Q: What surface does the nanobody cover? The target is bacterial RNA 2',3'-cyclic phosphodiesterase: MIRTFIALPIPDDIKKALGDAICSLRSTNSSVRWVRPDNIHLTLKFLGGINEDLVDPISMELDKVAAHYGELNLTLSGLGVFPGIHRPRVVWAGLEGDTGPLVKMASSVDAMCVKFGINPDKRPCSPHITLGRLKTPSMVDLGIHLGSKNYRAKEVVFYRSELLPQGARYTILHTSNLGHKGG
The starting nanobody, numbered sequentially rather than by an antibody scheme, is: QVQLVESGGGLVQAGDSLRLACAASGIDLSFYDVGWFRQAPGKEREYIARIESINGATYYADSVKGRYTISRDNAKNTAYLQMNSLKPEDTANYYCAADEPYDLDQGVLEMDYWGQGTQVTVSS

Here is the predicted structure of the unmutated complex.
């Protein structure tokens, strides 16, 4: 069994901008465990543990799903928390731009995963990039400016995740290219 | 209030089996990953097993693989650790923990809720 997820990778310049925001937020939010900048991703689907024999067939189906979607133009859009400011559990960066196609792609990936016996997501897709998580309820101060930055998402990646004492270690299992614009 | 309560610990002999239980209240355990951990005196807490909420996938540390089995009973809101072929080096305080997986970038010890532990002592 290997723990797995499917995500859009974040370009290095966007990871740097998010890392700088994390550095600014860290000094006033000591109870937050911040995502390492290298581990920042836009998660589409968490599959959980799968049999390693499923890696290749899932990768082939992911290629088919990705081919139905064009590259996405996305823009960073502010900071927020889940489930809400009174008991935050997750700190995130928001997204604007091609979020409609992004939500549809997440739904297509979810439906594809059901074919392999993976339960569908119960929650509606809310496009976001996770920056940190709180172990215990505490107040969060998001009083910094996150600059609006544009980027183009070009690929969907199938990742392995290993939970280590210091954090997760990600390994690429497969990369699928998004189709051409309009396709 | 969320509580995790371990039970089933005790004194046993090498080669014996024990079954630990982790009863949850204040949460629906079926939405949580459950982990078992142990800590011997003077040592750091060791991850030993995990069962995922999404698909029931199980993971084991190499030190216990093949001897321990994690499971859950959602109707009883309880997780279990079956421990077989116990050895003196398995002597420790055993903790259960639960985590709602919002995010994949977490350490194996970063759990939302922890039990208070149950002692297992294996004599030679």
């Amino acid at each position: 069994m290997i723990r797995t997820f499917i995500a859009l990778p974040i370009p290095d310049d966007i990871k740097k901008a998010l890392g700088d925001a994390i550095c600014s937020l860290r000094s006033t939010n000591s109870s937050v465990r911040w995502v390492r900048p290298d581990n920042i991703h836009l998660t589409l689907k968490f599959l959980g543990g799968i049999n390693e024999d499923l890696v290749d067939p899932i990768s082939m189906e992911l290629d088919k799903v990705a081919a139905h979607y064009g590259e996405l133009n996305l823009t960073l859009s502010g900071l927020g928390v889940f489930p809400g400011i009174h008991r935050p559990r997750v700190v995130w960066a928001g997204l604007e731009g091609d979020t409609g196609p992004l939500v549809k792609m997440a739904s297509s990936v979810d439906a594809m995963c059901v074919k392999f016996g993976i339960n569908p997501d119960k929650r509606p897709c809310s496009p976001h990039i996770t920056l940190g998580r709180l172990k215990t309820p505490s107040m969060v101060d998001l009083g910094i400016h996150l600059g609006s930055k544009n980027y183009r998402a070009k690929e969907v990646v199938f990742y392995r995740s290993e939970l280590l004492p210091q954090g997760a270690r990600y390994t690429i299992l497969h990369t699928s290219n998004l189709g051409h614009k309009g396709g | 209030q969320v509580q995790l309560v371990e039970s089933g610990g005790g004194l046993v002999q090498a080669g014996d089996s024990l079954r630990l239980a982790c009863a949850a209240s204040g949460i629906d355990l079926s939405f949580y990953d459950v982990g078992w951990f142990r800590q011997a005196p003077g040592k750091e807490r060791e991850y030993i097993a995990r069962i995922e909420s999404i698909n029931g996938a199980t993971y084991y540390a190499d030190s216990v693989k093949g001897r321990y089995t994690i499971s859950r009973d959602n109707a009883k809101n309880t997780a279990y650790l079956q421990m077989n072929s116990l050895k003196p080096e398995d002597t420790a305080n055993y903790y259960c923990a639960a985590d709602e997986p919002y995010d994949l970038d977490q350490g194996v010890l970063e759990m939302d809720y922890w039990g208070q532990g149950t002692q297992v002592t294996v004599s030679s």

A: It covers strands and loops bearing the target's positively charged R3, R33, R89, R123 and R133, along with hydrophobic F5, F46 and L163. Its CDR2 and CDR3 loops make the contacts. All structures and binding outcomes here are computed predictions, not measurements. Mutations are always in the nanobody, and the parent is the best design so far.

Q: The first design has E100→D, P101→A and Q106→S. E100 pairs with the target's R123, P101 grazes R133, and Q106 hydrogen-bonds to R133 and A168. Should this be considered a predicted gain of binding?

A: Yes, and it becomes the parent. D100 forms salt bridges with both R123 and R133, while A101 and S106 make only light contact. The nanobody's D103 also pairs with R133. Smaller side chains may let acids reach that arginine, though no mutation is tested alone.

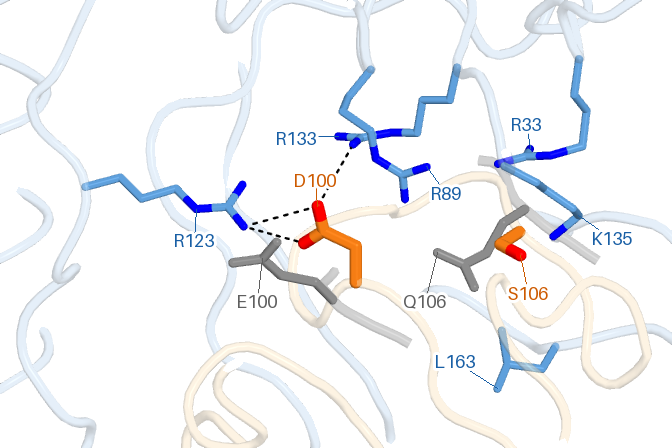
Q106→S and E100→D near the target's R123 and R133, with old side chains gray, new ones orange and target residues blue. These views use one predicted model apiece and draw its polar contacts as dashes; a bond that most other predictions lack is treated as absent in the text.

Q: Next are D99→V and Y102→E. D99 now only brushes the target's K135, and Y102 rests against F46, D121 and R123. Is this a predicted upgrade over the parent?

A: Yes, it's an upgrade, and both mutations carry forward. E102 forms a salt bridge with R123 and keeps a backbone hydrogen bond to R133, while V99 still only brushes K135. An acid plausibly suits R123, but the gain could come from either mutation.

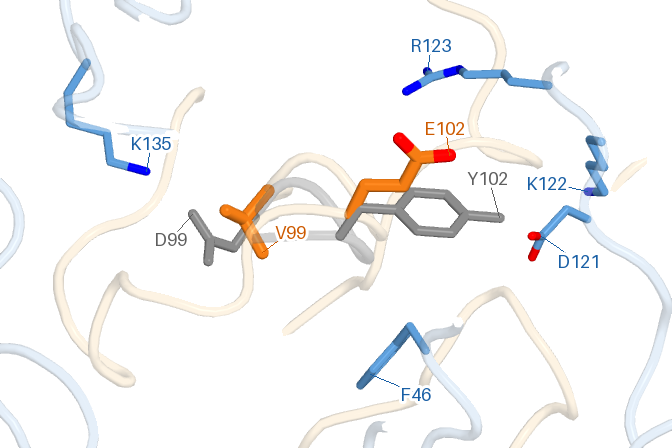
Y102→E and D99→V near the target's F46, R123 and K135.

Q: Take I54→A, L104→Y and S106→E. I54 and L104 both contact the target's F46, L104 also meets F5 and T43, and S106 hydrogen-bonds to K135. Is predicted binding preserved, improved or reduced?

A: Greatly reduced, and the nanobody cannot be placed reliably. Alanine may give up hydrophobic contact, and tyrosine may crowd the space leucine fills.

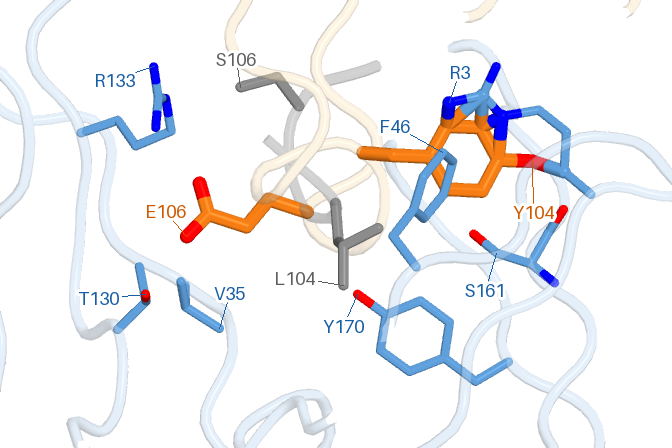
L104→Y and S106→E amid the target's R3, F46, R133 and Y170.

Q: R50 lies against the target's L163, close to the like-charged R3, and S106 bonds to K135. True or false: R50→W with S106→F is predicted to favor binding.

A: False; it strongly disfavors it. Both rings contact L163, but the bond from 106 to K135 disappears and the nanobody's I54 and N55 lose contacts. The added bulk may shift the loops, outweighing any relief from charge repulsion.

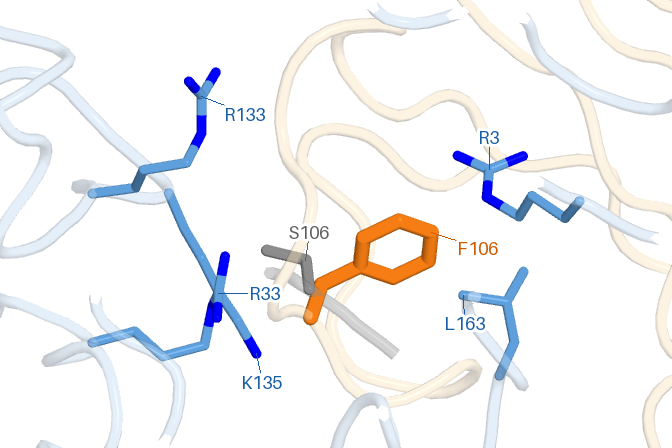
S106→F near the target's K135 and L163.

Q: R50 sits by the target's R3, L104 against F5 and F46, and D105 bonds to R133 and Y170. Good or bad for predicted binding: R50→A, L104→N and D105→E?

A: Very bad, with no dependable model of the complex. Polar asparagine is probably a poor match for the phenylalanines, though the other mutations may contribute.

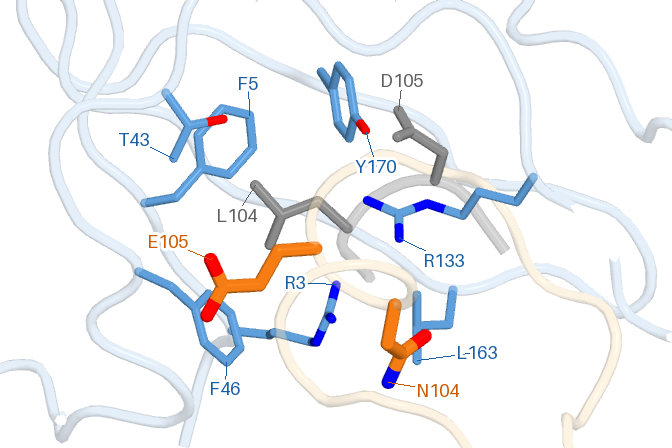
D105→E and L104→N, laid onto the parent's pose, near the target's F5, F46, R133 and Y170.

Q: E52 pairs with the target's R3 and bonds to the G49 backbone, while S106 bonds to K135. Does E52→R with S106→G count as a predicted gain?

A: No, it is a heavy loss, and the binding position becomes uncertain. Arginine at 52 would probably repel R3, and glycine may loosen CDR3.

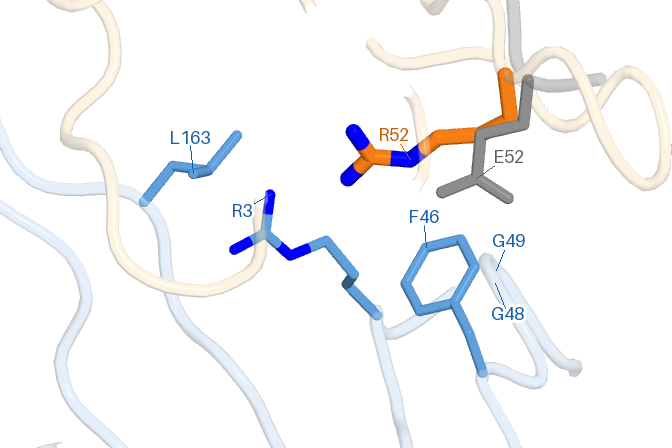
E52→R near the target's R3, G48 and G49.

Q: Consider S53→G, S106→T and Y113→M. S53 grazes the target's K122, S106 bonds to K135, and Y113 grazes R89. Is this an expected upgrade?

A: No, it's a downgrade. T106 leans on R33 instead of bonding to K135, and G53 and M113 have no stable partners. The nanobody's E52 also loses its salt bridge to R3, so several small losses may add up.

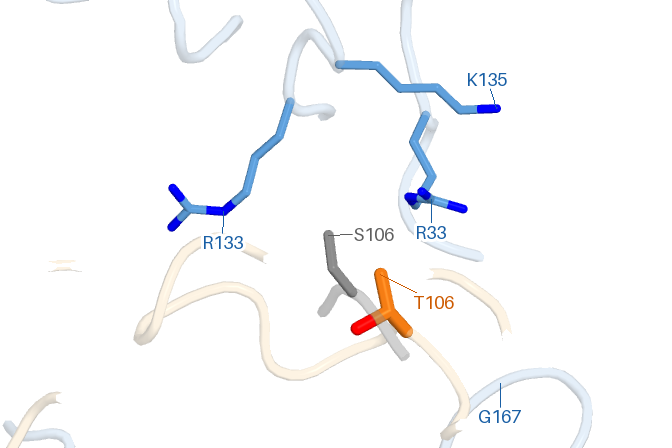
S106→T near the target's R33 and K135.

Q: V99 lightly touches the target's K135, G107 skims the loop from L164 to G167, and Y113 skims R89. What happens to predicted binding after V99→I, G107→R and Y113→R?

A: It is sharply reduced. I99 behaves much like valine, but R107 lands beside R33 and R113 beside R89. Repulsion between like charges is a likely cause.

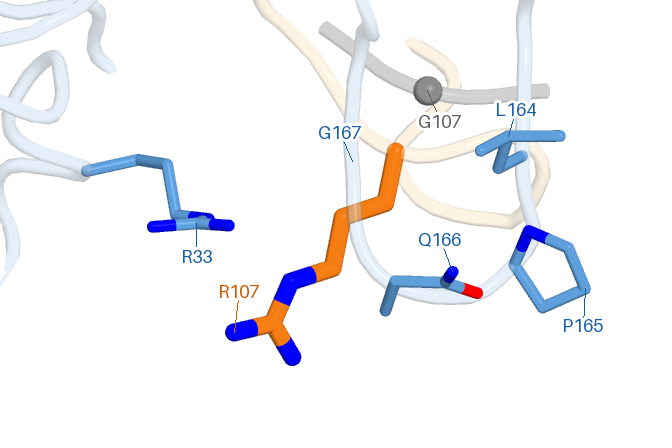
G107→R near the target's R33 and Q166.

Q: N55 hydrogen-bonds to the target's backbone at G117 and N119, and D100 pairs with R123. True or false: N55→D with D100→E should favor binding in the model.

A: False; it is far worse. D55 loses those bonds and rests against G49, E100 switches to R133, and the nanobody's F31 leaves K122 and R123. Aspartate lacks asparagine's side-chain hydrogen-bond donor, which may explain part of this.

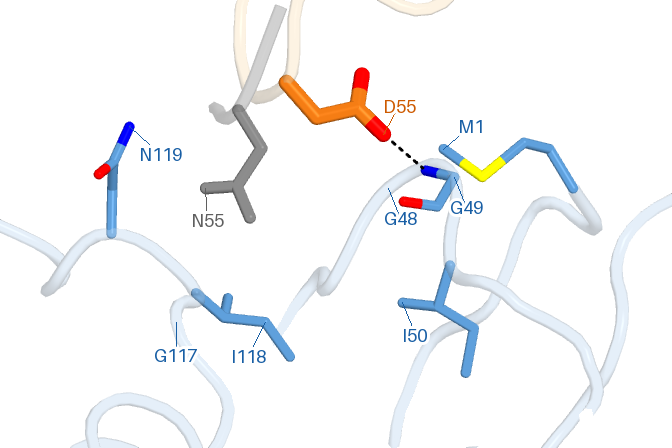
N55→D near the target's G49, G117 and N119.

Q: Y59 bonds to the target's G49 backbone, and D103 pairs with R133 and K135 while its backbone bonds to R3. Are Y59→E and D103→E predicted to be good or bad?

A: Bad, by a wide margin. E59 makes no lasting contact, and E103 keeps only R133. Side-chain reach may matter as much as charge at both positions.

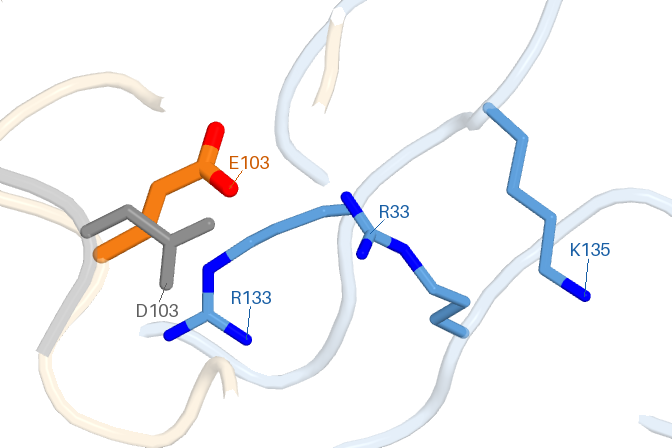
D103→E near the target's R33, R133 and K135.

Q: The S30 backbone bonds to the target's K122, and E102 pairs with R123. Is S30→G with E102→Y a predicted gain-of-binding variant?

A: No, it is about neutral, so the parent stays. G30 keeps the backbone bond, and the restored Y102 bonds to the K122 backbone. The salt bridge from 102 therefore appears dispensable.

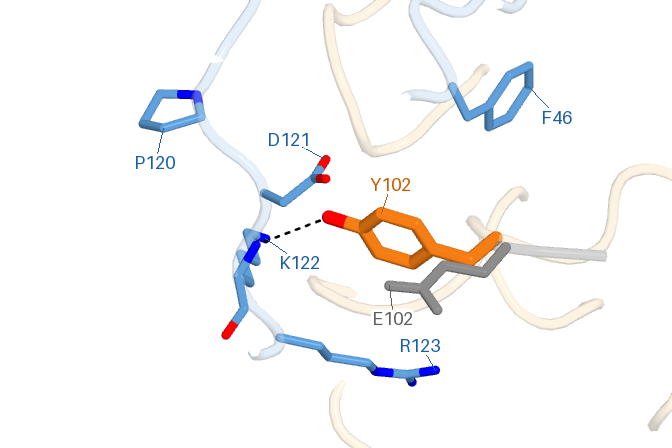
E102→Y near the target's K122 and R123.

Q: Now S30→T and G107→R, where S30 bonds to the target's K122 and G107 skims the loop around Q166. Is that a modelled upgrade?

A: No, it's a steep downgrade. R107 bonds to the Q166 backbone, but T30 loses K122 and the nanobody's N55 loses its bonds to G117 and N119. Both designs with R107 fare badly, suggesting its bulk or charge fits poorly, although it never appears alone.

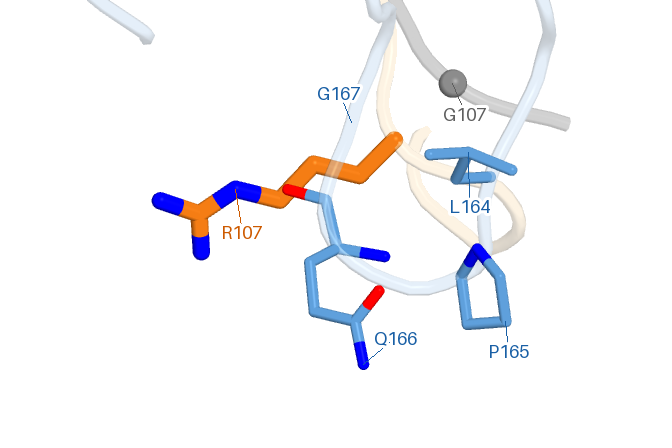
G107→R beside the target's loop from L164 to G167.

Q: F31 lies against the target's K122 and R123, E102 pairs with R123, and D112 pairs with R89 and K135. How does predicted binding respond to F31→L, E102→L and D112→G?

A: It is much reduced, leaving no trustworthy arrangement of the complex. Since 102 can do without its acid, losing D112's salt bridges or F31's ring seems the likelier cause.

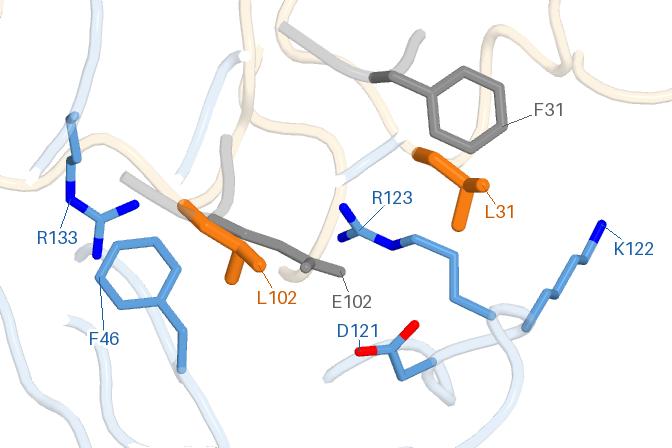
E102→L and F31→L near the target's F46, K122 and R123.

Q: F31 contacts the target's K122 and R123, S53 grazes K122, and E110 engages R33, K135, Q166 and G167. True or false: F31→Y, S53→P and E110→D are expected to favor binding.

A: False; they disfavor it. Y31 makes only faint contact and P53 nothing steady. D110 keeps R33 and K135 but loses Q166 and G167, perhaps because it is shorter.

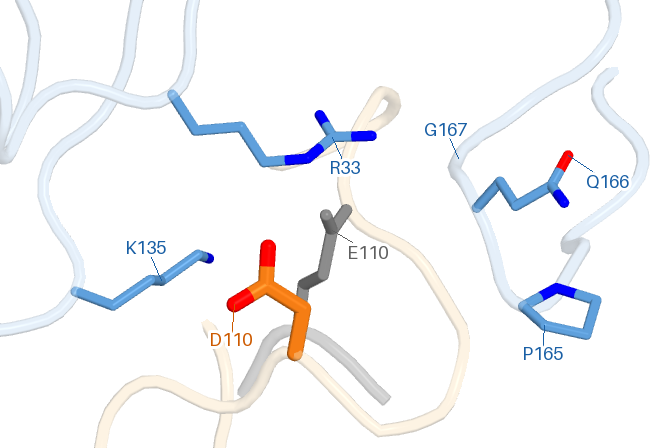
E110→D near the target's R33, K135, Q166 and G167.

Q: L104 nestles against the target's F5, T43 and F46, S106 bonds to K135, and L109 holds P165, partly through its backbone. Good or bad in the predictions: L104→I, S106→A and L109→N?

A: Neither, and the parent is kept. I104 still meets F5 and F46, N109 still holds P165, and A106 gives up the K135 bond. A similarly sized hydrophobe at 104 and a small residue at 106 seem sufficient.

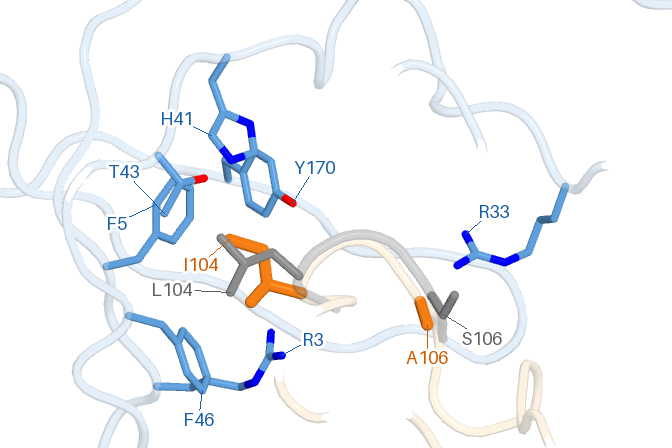
L104→I and S106→A amid the target's F5, R33, H41 and F46.

Q: With F31 against the target's K122 and R123, and V99 just touching K135, should F31→Y plus V99→D be considered a predicted gain?

A: No, it loses binding. D99 gains a salt bridge to K135, but Y31 holds only K122, and the nanobody's V108 loses L163. Both designs with Y31 do worse, and valine at 99 belongs to an earlier gain, so either mutation could be responsible.

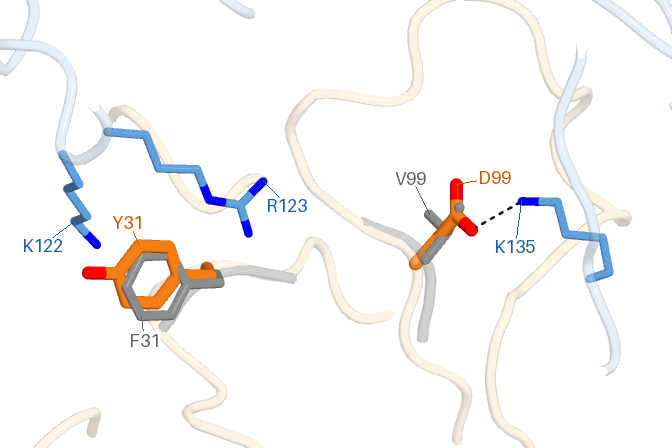
F31→Y and V99→D near the target's K122, R123 and K135.

Q: E102 pairs with the target's R123, and V108 contacts L163 and the L164 backbone. Is E102→R with V108→T a predicted upgrade?

A: No, it's a sideways move. R102 sits near the like-charged R123 but pairs with D121, which may compensate. T108, shaped much like valine, keeps its contacts and adds a backbone bond to P165.

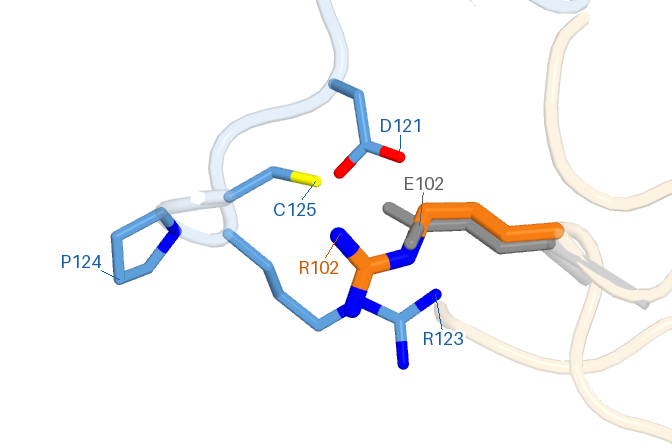
E102→R near the target's D121 and R123.

Q: Which design is best overall?

A: The second, carrying D99→V, E100→D, P101→A, Y102→E and Q106→S. It has a confidently modelled interface and is predicted to bind far better than the start: QVQLVESGGGLVQAGDSLRLACAASGIDLSFYDVGWFRQAPGKEREYIARIESINGATYYADSVKGRYTISRDNAKNTAYLQMNSLKPEDTANYYCAAVDAEDLDSGVLEMDYWGQGTQVTVSS

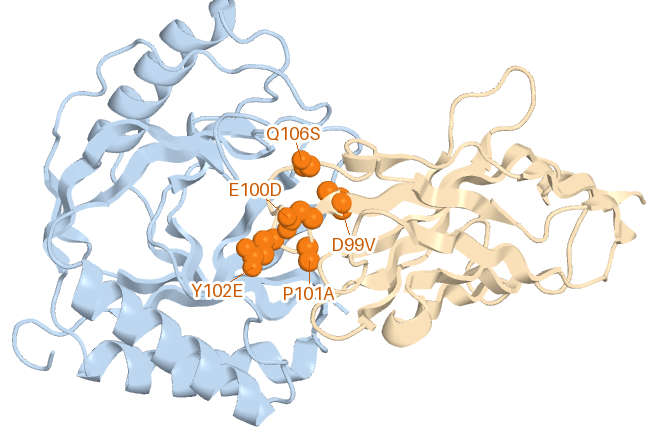
The final complex, with the target pale blue, the nanobody pale orange and side chains that differ from the start as orange spheres.

Q: What does this target want from a binder?

A: The predictions favor a CDR3 with well-placed acids: D100 for the target's R123, D103 and D105 for R133, E110 for R33, and D112 for R89 and K135. They favor leucine or isoleucine at 104 against F5 and F46, serine or alanine at 106, and glycine at 107. Elsewhere they favor the nanobody's E52 facing R3, I54 on F46, N55 and Y59 bonding to target backbone, and F31 against K122 and R123. Position 102 accepts glutamate, tyrosine or arginine, and 108 and 109 tolerate polar replacements that keep their backbone bonds.

The predictions argue against bulk at 106 or 107, arginine at 52 or 113, and changing the length of the parent's acids at 100, 103, 105 or 110. Because every design combines mutations, these preferences remain inferences.